Scientist: A methionine sits near a pair of tyrosines on a helical face of our target, a two-component system response regulator from Nostocales. The target sequence is MFNNSLLQPHDSCCQKIKRILIVEDDKINRMLLSDYLKYFGYNVLSFPDGENFIFNIKSFNPDLILLDLKLPDIDGYYLLQQVKQHPSCHNIPIIVVSGFAFEIDKEKAIKLGASDYFVKPINLNLLTIAIAKELAYAHI

The starting nanobody is QVQLQESGGGLVQAGGSLRLSCAASGNIFDILLMGWYRQAPGKEREFVAAIDISGDTAYADSVKGRFTISRDNAKNTVYLQMNSLKPEDTAVYYCASLTTGYWGQGTQVTVSS

Predicted structure:
């Protein structure tokens, strides 16, 4: 049984709260992801589209990005590419969360630099594990 | 496991009002995001409204302005106030914990013309 009392680490002066940026157009999925991750102690900022994507990344300074490929305004693959080719943002791990279940969609995202790929509907427990794993690999 | 019990359904005339209640039991994780879904005869279950622990809400377009979701965190109870009811609102209404995927047994709402 997973421990529902997963506390934020001690809140000691040396512990930094990890920051997650979410881009997801469906409000219910966006609320679910945001509320779930906030419960696990993350600082979360979410957006319904890809407008001002790079600006929002620089402004929020996320440790990890959750990115939907199907967005109302822009191709999510283009956003993934923008981050991975950006001189100051390319090291931020990106986990793709998508309704596209074909292997070619996943292969394209991974080739463009996605760290992982989750098909909707999302298993929240597995996603949380993947996030924690990526954040551990990010130099800590 | 979260336990969910709906109440407040019934028969009402078009234009009338009804208030549904959902008593939830479980830990705080189980009730972070709660919602109402409905299923009319011969149709798929559809989203109606959701509310998170901080009070932020979402509504289906078909009910905006007529239905209000609310919660009382001290009682672990979620409410759906349904006003200006239409025959098209006739359905079994289900309370759901969206964080766990569990659903209640449902309560029948019937709107007569």
């Amino acid at each position: 049984m997973f421990n529902n009392s997963l506390l934020q680490p001690h809140d000691s002066c040396c512990q930094k709260i990890k920051r997650i940026l979410i881009v997801e157009d469906d409000k219910i999925n966006r609320m679910l992801l945001s509320d779930y991750l906030k419960y696990f102690g993350y600082n979360v900022l979410s957006f319904p589209d890809g407008e001002n994507f790079i600006f929002n990344i620089k402004s929020f300074n996320p440790d990890l990005i959750l990115l939907d490929l199907k967005l109302p305004d822009i191709d999510g693959y283009y956003l993934l590419q923008q981050v991975k080719q950006h001189p100051s943002c390319h090291n931020i791990p990106i986990i793709v969360v998508s309704g596209f279940a074909f292997e070619i969609d996943k292969e394209k995202a991974i080739k463009l630099g996605a760290s992982d790929y989750f098909v909707k509907p999302i298993n929240l427990n597995l996603l949380t594990i993947a996030i924690a794993k990526e954040l551990a690999y990010a130099h800590i | 496991q979260v336990q969910l019990q709906e109440s407040g359904g019934g028969l009402v005339q078009a234009g009338g009002s009804l208030r549904l209640s959902c008593a939830a039991s479980g830990n705080i994780f189980d009730i972070l995001l709660m919602g109402w879904y409905r299923q009319a005869p011969g149709k798929e279950r559809e989203f109606v409204a959701a509310i998170d622990i901080s009070g932020d809400t979402a509504y289906a377009d078909s009910v905006k302005g007529r239905f209000t979701i609310s919660r009382d965190n001290a009682k672990n109870t979620v409410y759906l106030q349904m006003n200006s009811l239409k025959p098209e609102d006739t359905a079994v209404y289900y309370c759901a914990s969206l964080t766990t995927g569990y659903w209640g047994q449902g309560t029948q709402v019937t709107v007569s013309s």

Colleague: Both chains are numbered sequentially, so the nanobody doesn't follow an antibody numbering scheme. All structures, and all verdicts on whether binding rises, falls or holds, are computed rather than measured.

Scientist: The first round makes binder replacements Ile28Thr and Phe29Ile in CDR1, and Thr99Ala in CDR3. What do the old residues touch?

Colleague: We can't say, since the starting nanobody has no reliable placement. With the replacements, the modelled interface improves, and this becomes the parent, the design that further edits build on. Thr28 rests on target Tyr39, Ile29 meets target Tyr36 and Tyr39, and Ala99 grazes target Leu32 and Leu124. Smaller side chains may fit this hydrophobic surface better, though the three share the credit.

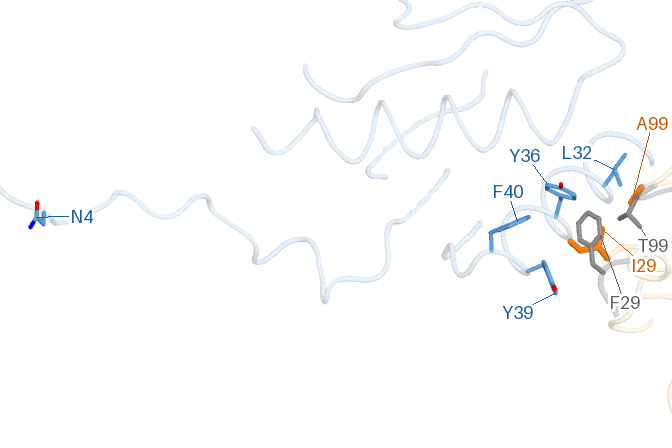
Phe29Ile and Thr99Ala near target Leu32, Tyr36, Tyr39 and Phe40, with old side chains gray, new ones orange and target residues blue. Dashes in these pictures mark polar contacts in a single prediction; the text counts only contacts that most of the models share.

Scientist: Next come Leu32Ile in CDR1 and Asp52Asn in CDR2. Binder Leu32 lies against both target tyrosines, and Asp52 against target Met31 and Asp35.

Colleague: The modelled interaction gets stronger, and both carry forward. Ile32 contacts target Asp35 and Tyr39. Asn52 keeps its predecessor's neighbours and hydrogen-bonds to target Asp35. Trading repulsion between two carboxylates for a hydrogen bond plausibly helps, although Ile32 may contribute too.

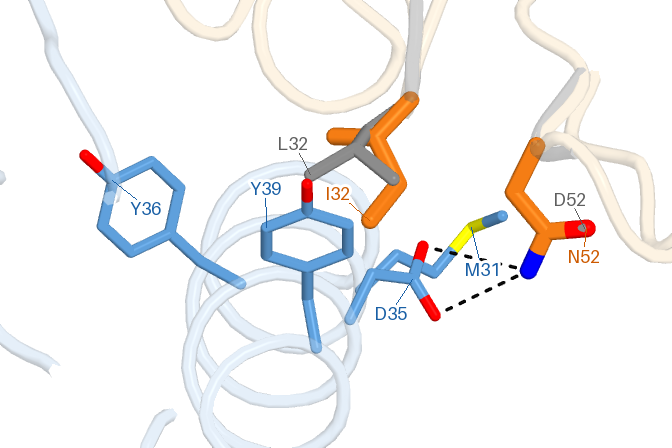
Leu32Ile and Asp52Asn near target Met31, Asp35, Tyr36 and Tyr39, with the old binder overlaid on the new pose.

Scientist: What about Asp30Arg in CDR1 with Ala99Ser? Binder Asp30 has no consistent partner, while Ala99 brushes target Leu32, Tyr36 and Leu124.

Colleague: The modelled interface deteriorates sharply, leaving no dependable pose, so the parent stays. A hydroxyl may be unwelcome among those hydrophobic side chains, but the charge reversal could also be responsible.

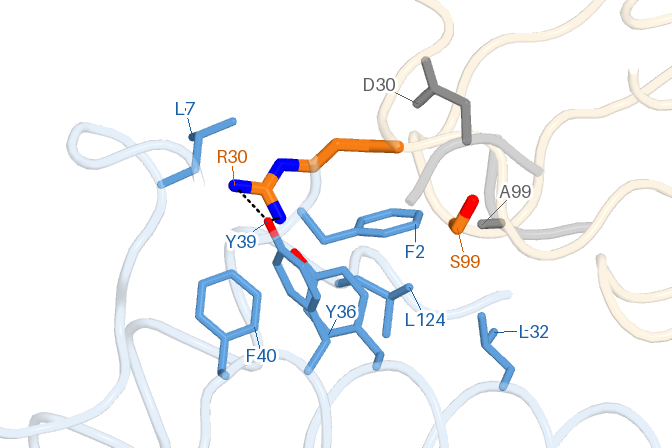
Ala99Ser and Asp30Arg, with target residues including Leu32, Tyr36 and Leu124.

Scientist: Suppose Ala99Val comes with Asp56Ile, in CDR2, where the aspartate only skims target Met31?

Colleague: By the model, that variant is far less likely to bind, and it is dropped. No contacts can be trusted. Valine is nonpolar but branched, so space at binder position 99 may be limited, unless losing Asp56 is the problem.

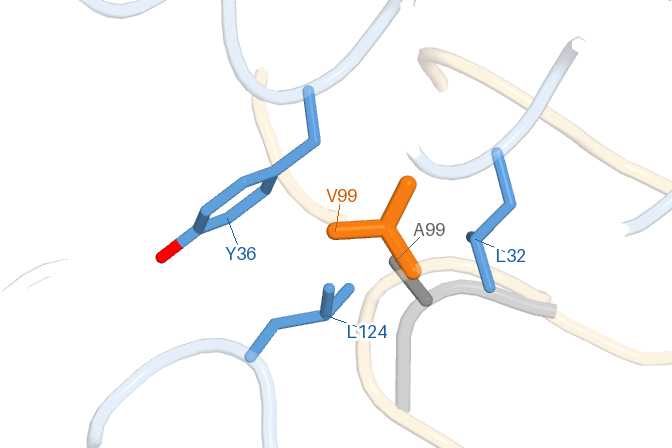
Ala99Val beside target Leu32, Tyr36 and Leu124.

Scientist: Now Thr28Asn, Ile29His and, in CDR3, Thr100Ile. In the parent, Thr28 touches target Tyr39, Ile29 touches target Tyr36, Tyr39 and Phe40, and Thr100 has no regular contact.

Colleague: We keep the parent, because the modelled interaction gets much weaker and the placement becomes uncertain. A polar imidazole may fit that aromatic cluster less well than isoleucine does, though it is one of three changes.

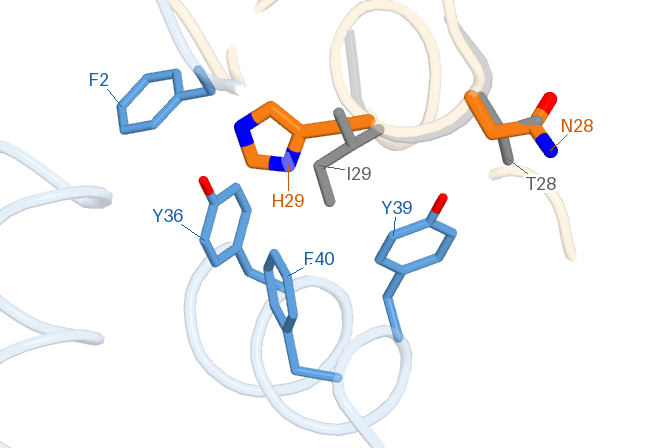
Ile29His and Thr28Asn superposed on the parent's pose, near target Tyr36, Tyr39 and Phe40.

Scientist: How do Thr28Ser and Leu33Gln fare? Both are in CDR1, with Thr28 on target Tyr39 and Leu33 on target Met31 and Leu32.

Colleague: They bring a steep deterioration in the modelled interface and are discarded. No clear pose remains. Serine lacks threonine's methyl group, and glutamine puts an amide against a greasy patch, so either could cost packing.

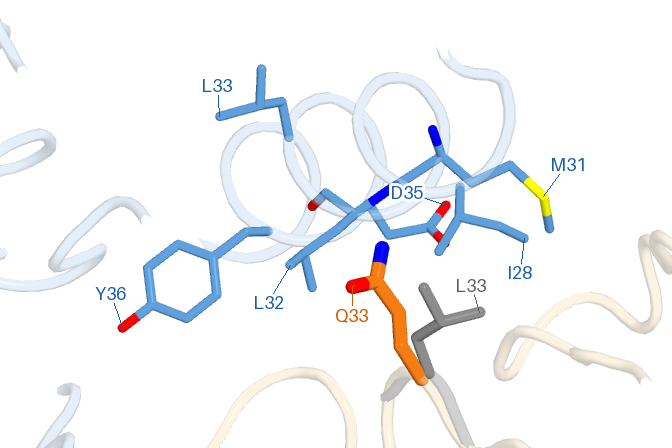
Leu33Gln superposed on the parent's pose, near target Met31 and Leu32.

Scientist: Take Ile29Phe with Ser54Gly and Asp56Thr in CDR2. Ile29 sits in the aromatic cluster, Ser54 has no lasting contact, and Asp56 grazes target Met31.

Colleague: The modelled interaction weakens greatly, with no settled placement, so the parent stands. Restoring the original phenylalanine may crowd the target's rings, while glycine could loosen CDR2.

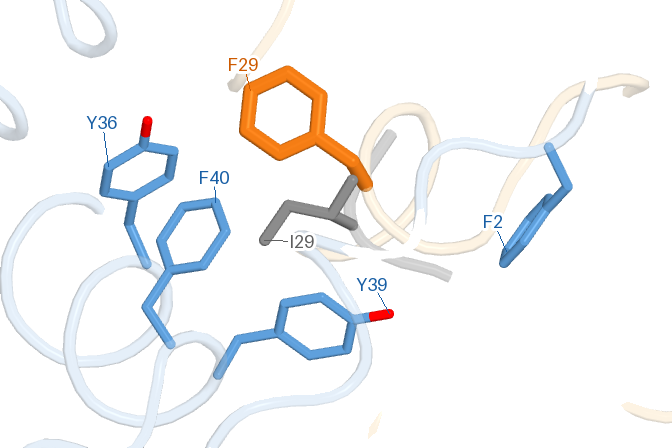
Ile29Phe beside target Tyr36, Tyr39 and Phe40.

Scientist: And Asn52Lys, Ala58Lys and Thr100Asp? Asn52 hydrogen-bonds to target Asp35, Ala58 in CDR2 touches target Lys27, and Thr100 lacks a steady partner.

Colleague: This one is much less likely to bind, by the model, and is set aside without a credible pose. Lys52 might seem a natural partner for target Asp35, but it may be too long for the spot. Lys58 could also be repelled by target Lys27.

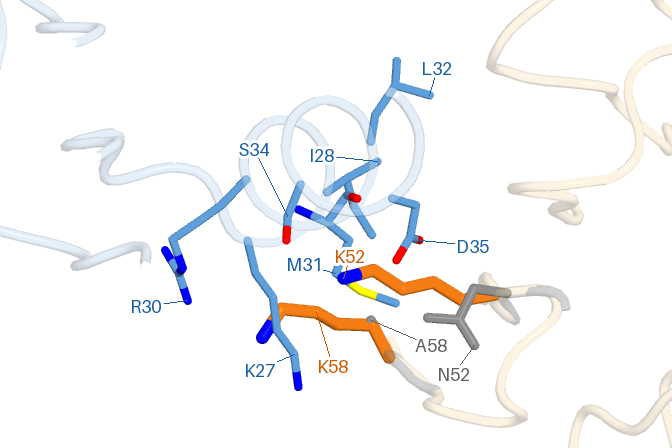
Ala58Lys and Asn52Lys superposed on the parent's pose, near target Lys27, Met31 and Asp35.

Scientist: What if Ile29Phe, at the aromatic cluster, is paired with Asp56Ile, at the edge of target Met31?

Colleague: The modelled interface deteriorates badly, and neither is kept. The placement is unreliable. Phenylalanine may be too bulky, but both rounds restoring it also remove binder Asp56, so the causes can't be separated.

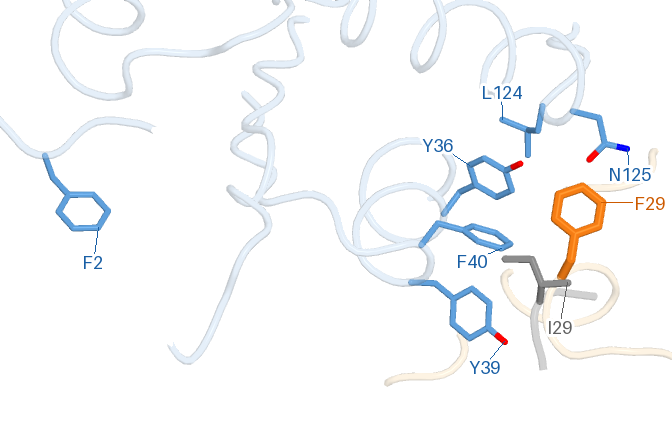
Ile29Phe with target residues including Tyr36, Tyr39, Phe40 and Leu124.

Scientist: Then Leu33Ala with Ala99Val? Leu33 covers target Met31 and Leu32, and Ala99 lightly touches target Leu32, Tyr36 and Leu124.

Colleague: A far weaker modelled interaction results, with no convincing pose, and the parent remains. Alanine probably leaves a gap that extra bulk on another loop can't fill, and valine may itself be a poor fit.

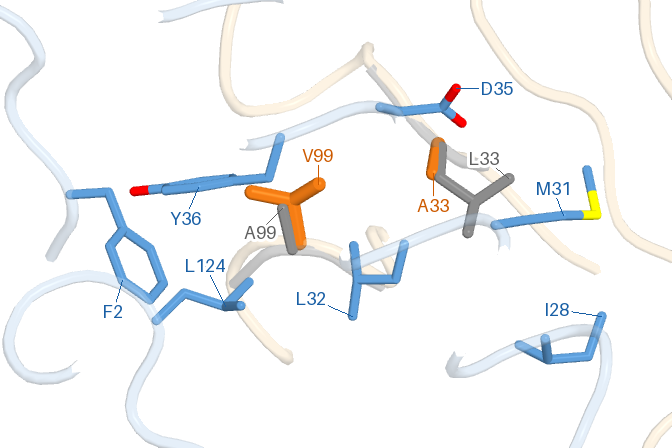
Ala99Val and Leu33Ala superposed on the parent's pose, near target Met31, Leu32, Tyr36 and Leu124.

Scientist: Consider Leu33Asn, Asn52Lys and Ala58Leu. Leu33 and Asn52 both touch target Met31, as well as target Leu32 and Asp35 respectively, and Ala58 meets target Lys27.

Colleague: The model makes binding far less likely and can't place the variant with confidence, so it goes. Changing both residues on target Met31 may sacrifice hydrophobic packing and the hydrogen bond together. Leu58's part is unclear.

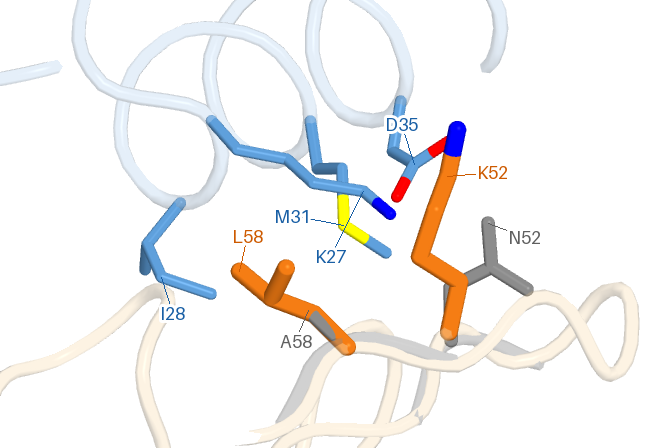
Ala58Leu and Asn52Lys superposed on the parent's pose, near target Lys27, Ile28, Met31 and Asp35.

Scientist: What happens with Asp30Glu and Leu33Ile? Asp30 has no regular partner, and Leu33 lies on target Met31 and Leu32.

Colleague: Conservative as they are, the modelled interface deteriorates severely and the pose is lost. The parent stays. Isoleucine branches closer to the backbone, so binder position 33 may need leucine's shape as well as its hydrophobicity. An effect of Glu30 can't be excluded.

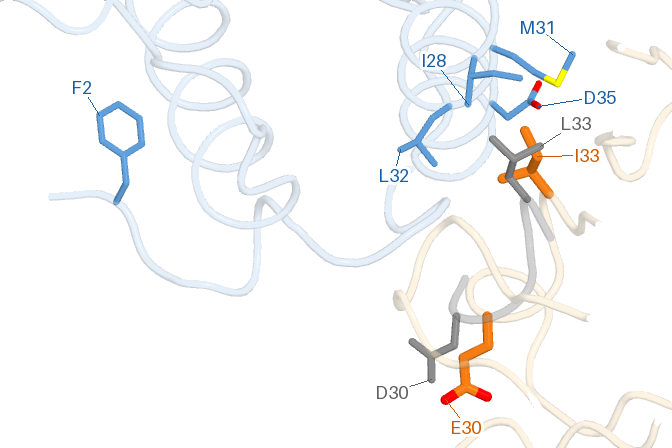
Leu33Ile and Asp30Glu, with target residues including Met31, Leu32 and Asp35.

Scientist: How about Ser54Gly and Ala99Pro? Ser54 makes no steady contact, and Ala99 skims target Leu32, Tyr36 and Leu124.

Colleague: The modelled interaction becomes much weaker, and the pair is rejected. There is no trustworthy pose to inspect. Proline restricts the backbone and glycine frees it, so either loop could be distorted. Like serine and valine, proline may also simply fit less well than alanine.

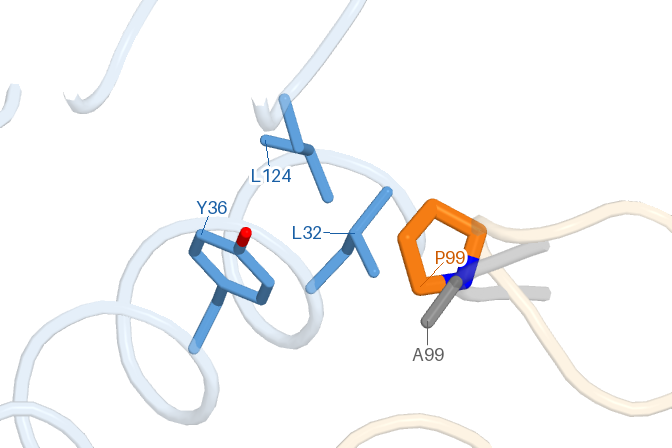
Ala99Pro beside target Leu32, Tyr36 and Leu124.

Scientist: Next are Ala58Glu and, in CDR3, Gly101Asp. Ala58 touches target Lys27, while Gly101 has no consistent contact.

Colleague: This design is more likely to bind, by the model, and becomes the parent. Glu58 lies against target Ile28, and Asp101 finds no regular partner. Negative charge near target Lys27 may help, but no salt bridge is evident, and Asp101 could act indirectly.

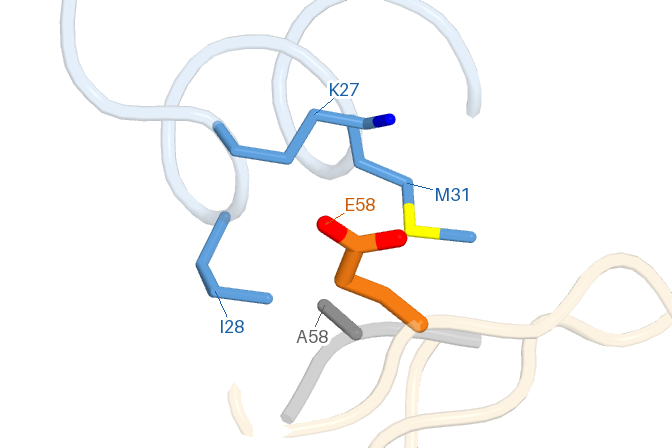
Ala58Glu beside target Lys27, Ile28 and Met31.

Scientist: And Ile31Leu alone, at a CDR1 position with no steady target contact?

Colleague: The modelled interface improves, and the replacement is kept. Leu31 has no steady contact either, so contacts don't explain the gain. It may influence the loop's shape.

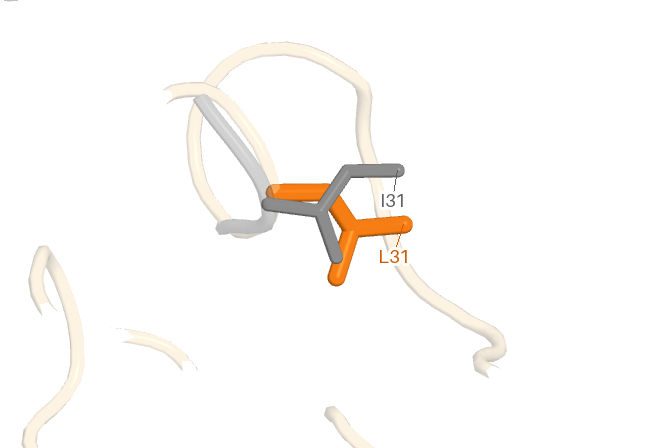
Ile31Leu, with no target residue close enough to be drawn.

Scientist: Which design comes out best overall?

Colleague: That one. It carries Ile28Thr, Phe29Ile, Ile31Leu, Leu32Ile, Asp52Asn, Ala58Glu, Thr99Ala and Gly101Asp. By the model it is far more likely to bind than the start, though confidence in its interface is only moderate. Its sequence is QVQLQESGGGLVQAGGSLRLSCAASGNTIDLILMGWYRQAPGKEREFVAAINISGDTEYADSVKGRFTISRDNAKNTVYLQMNSLKPEDTAVYYCASLATDYWGQGTQVTVSS

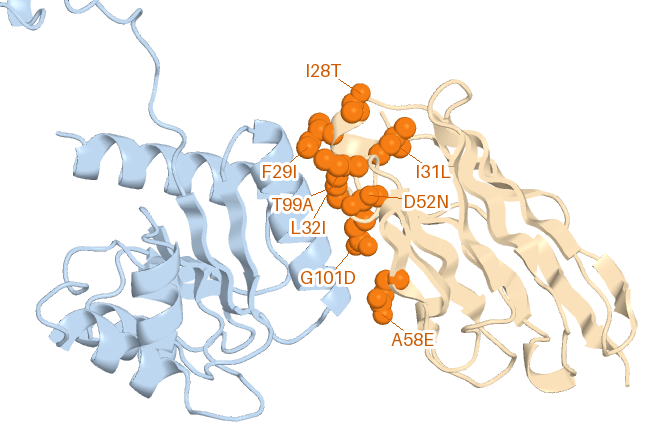
The final complex, with the target pale blue, the binder pale orange and side chains that differ from the start as orange spheres.

Scientist: So what does this target want from a binder?

Colleague: The predictions favor compact, largely nonpolar side chains around the target's aromatics: Thr28 on target Tyr39, Ile29 on target Tyr36, Tyr39 and Phe40, Ile32 on target Asp35 and Tyr39, and a small Ala99 on target Tyr36. Binder Leu33 covers target Met31 and Leu32, with Leu98 also on target Leu32 and framework Phe47 on target Ile28. The favored polar residues are a neutral Asn52, hydrogen-bonded to target Asp35, and Glu58, which finally rests against target Lys27 and Ile28.

They argue against negative charge or lysine at binder position 52, rings at 29, substitutes for Leu33 and anything larger than alanine at 99. Those cautions are tentative, since each comes from replacements made in combination.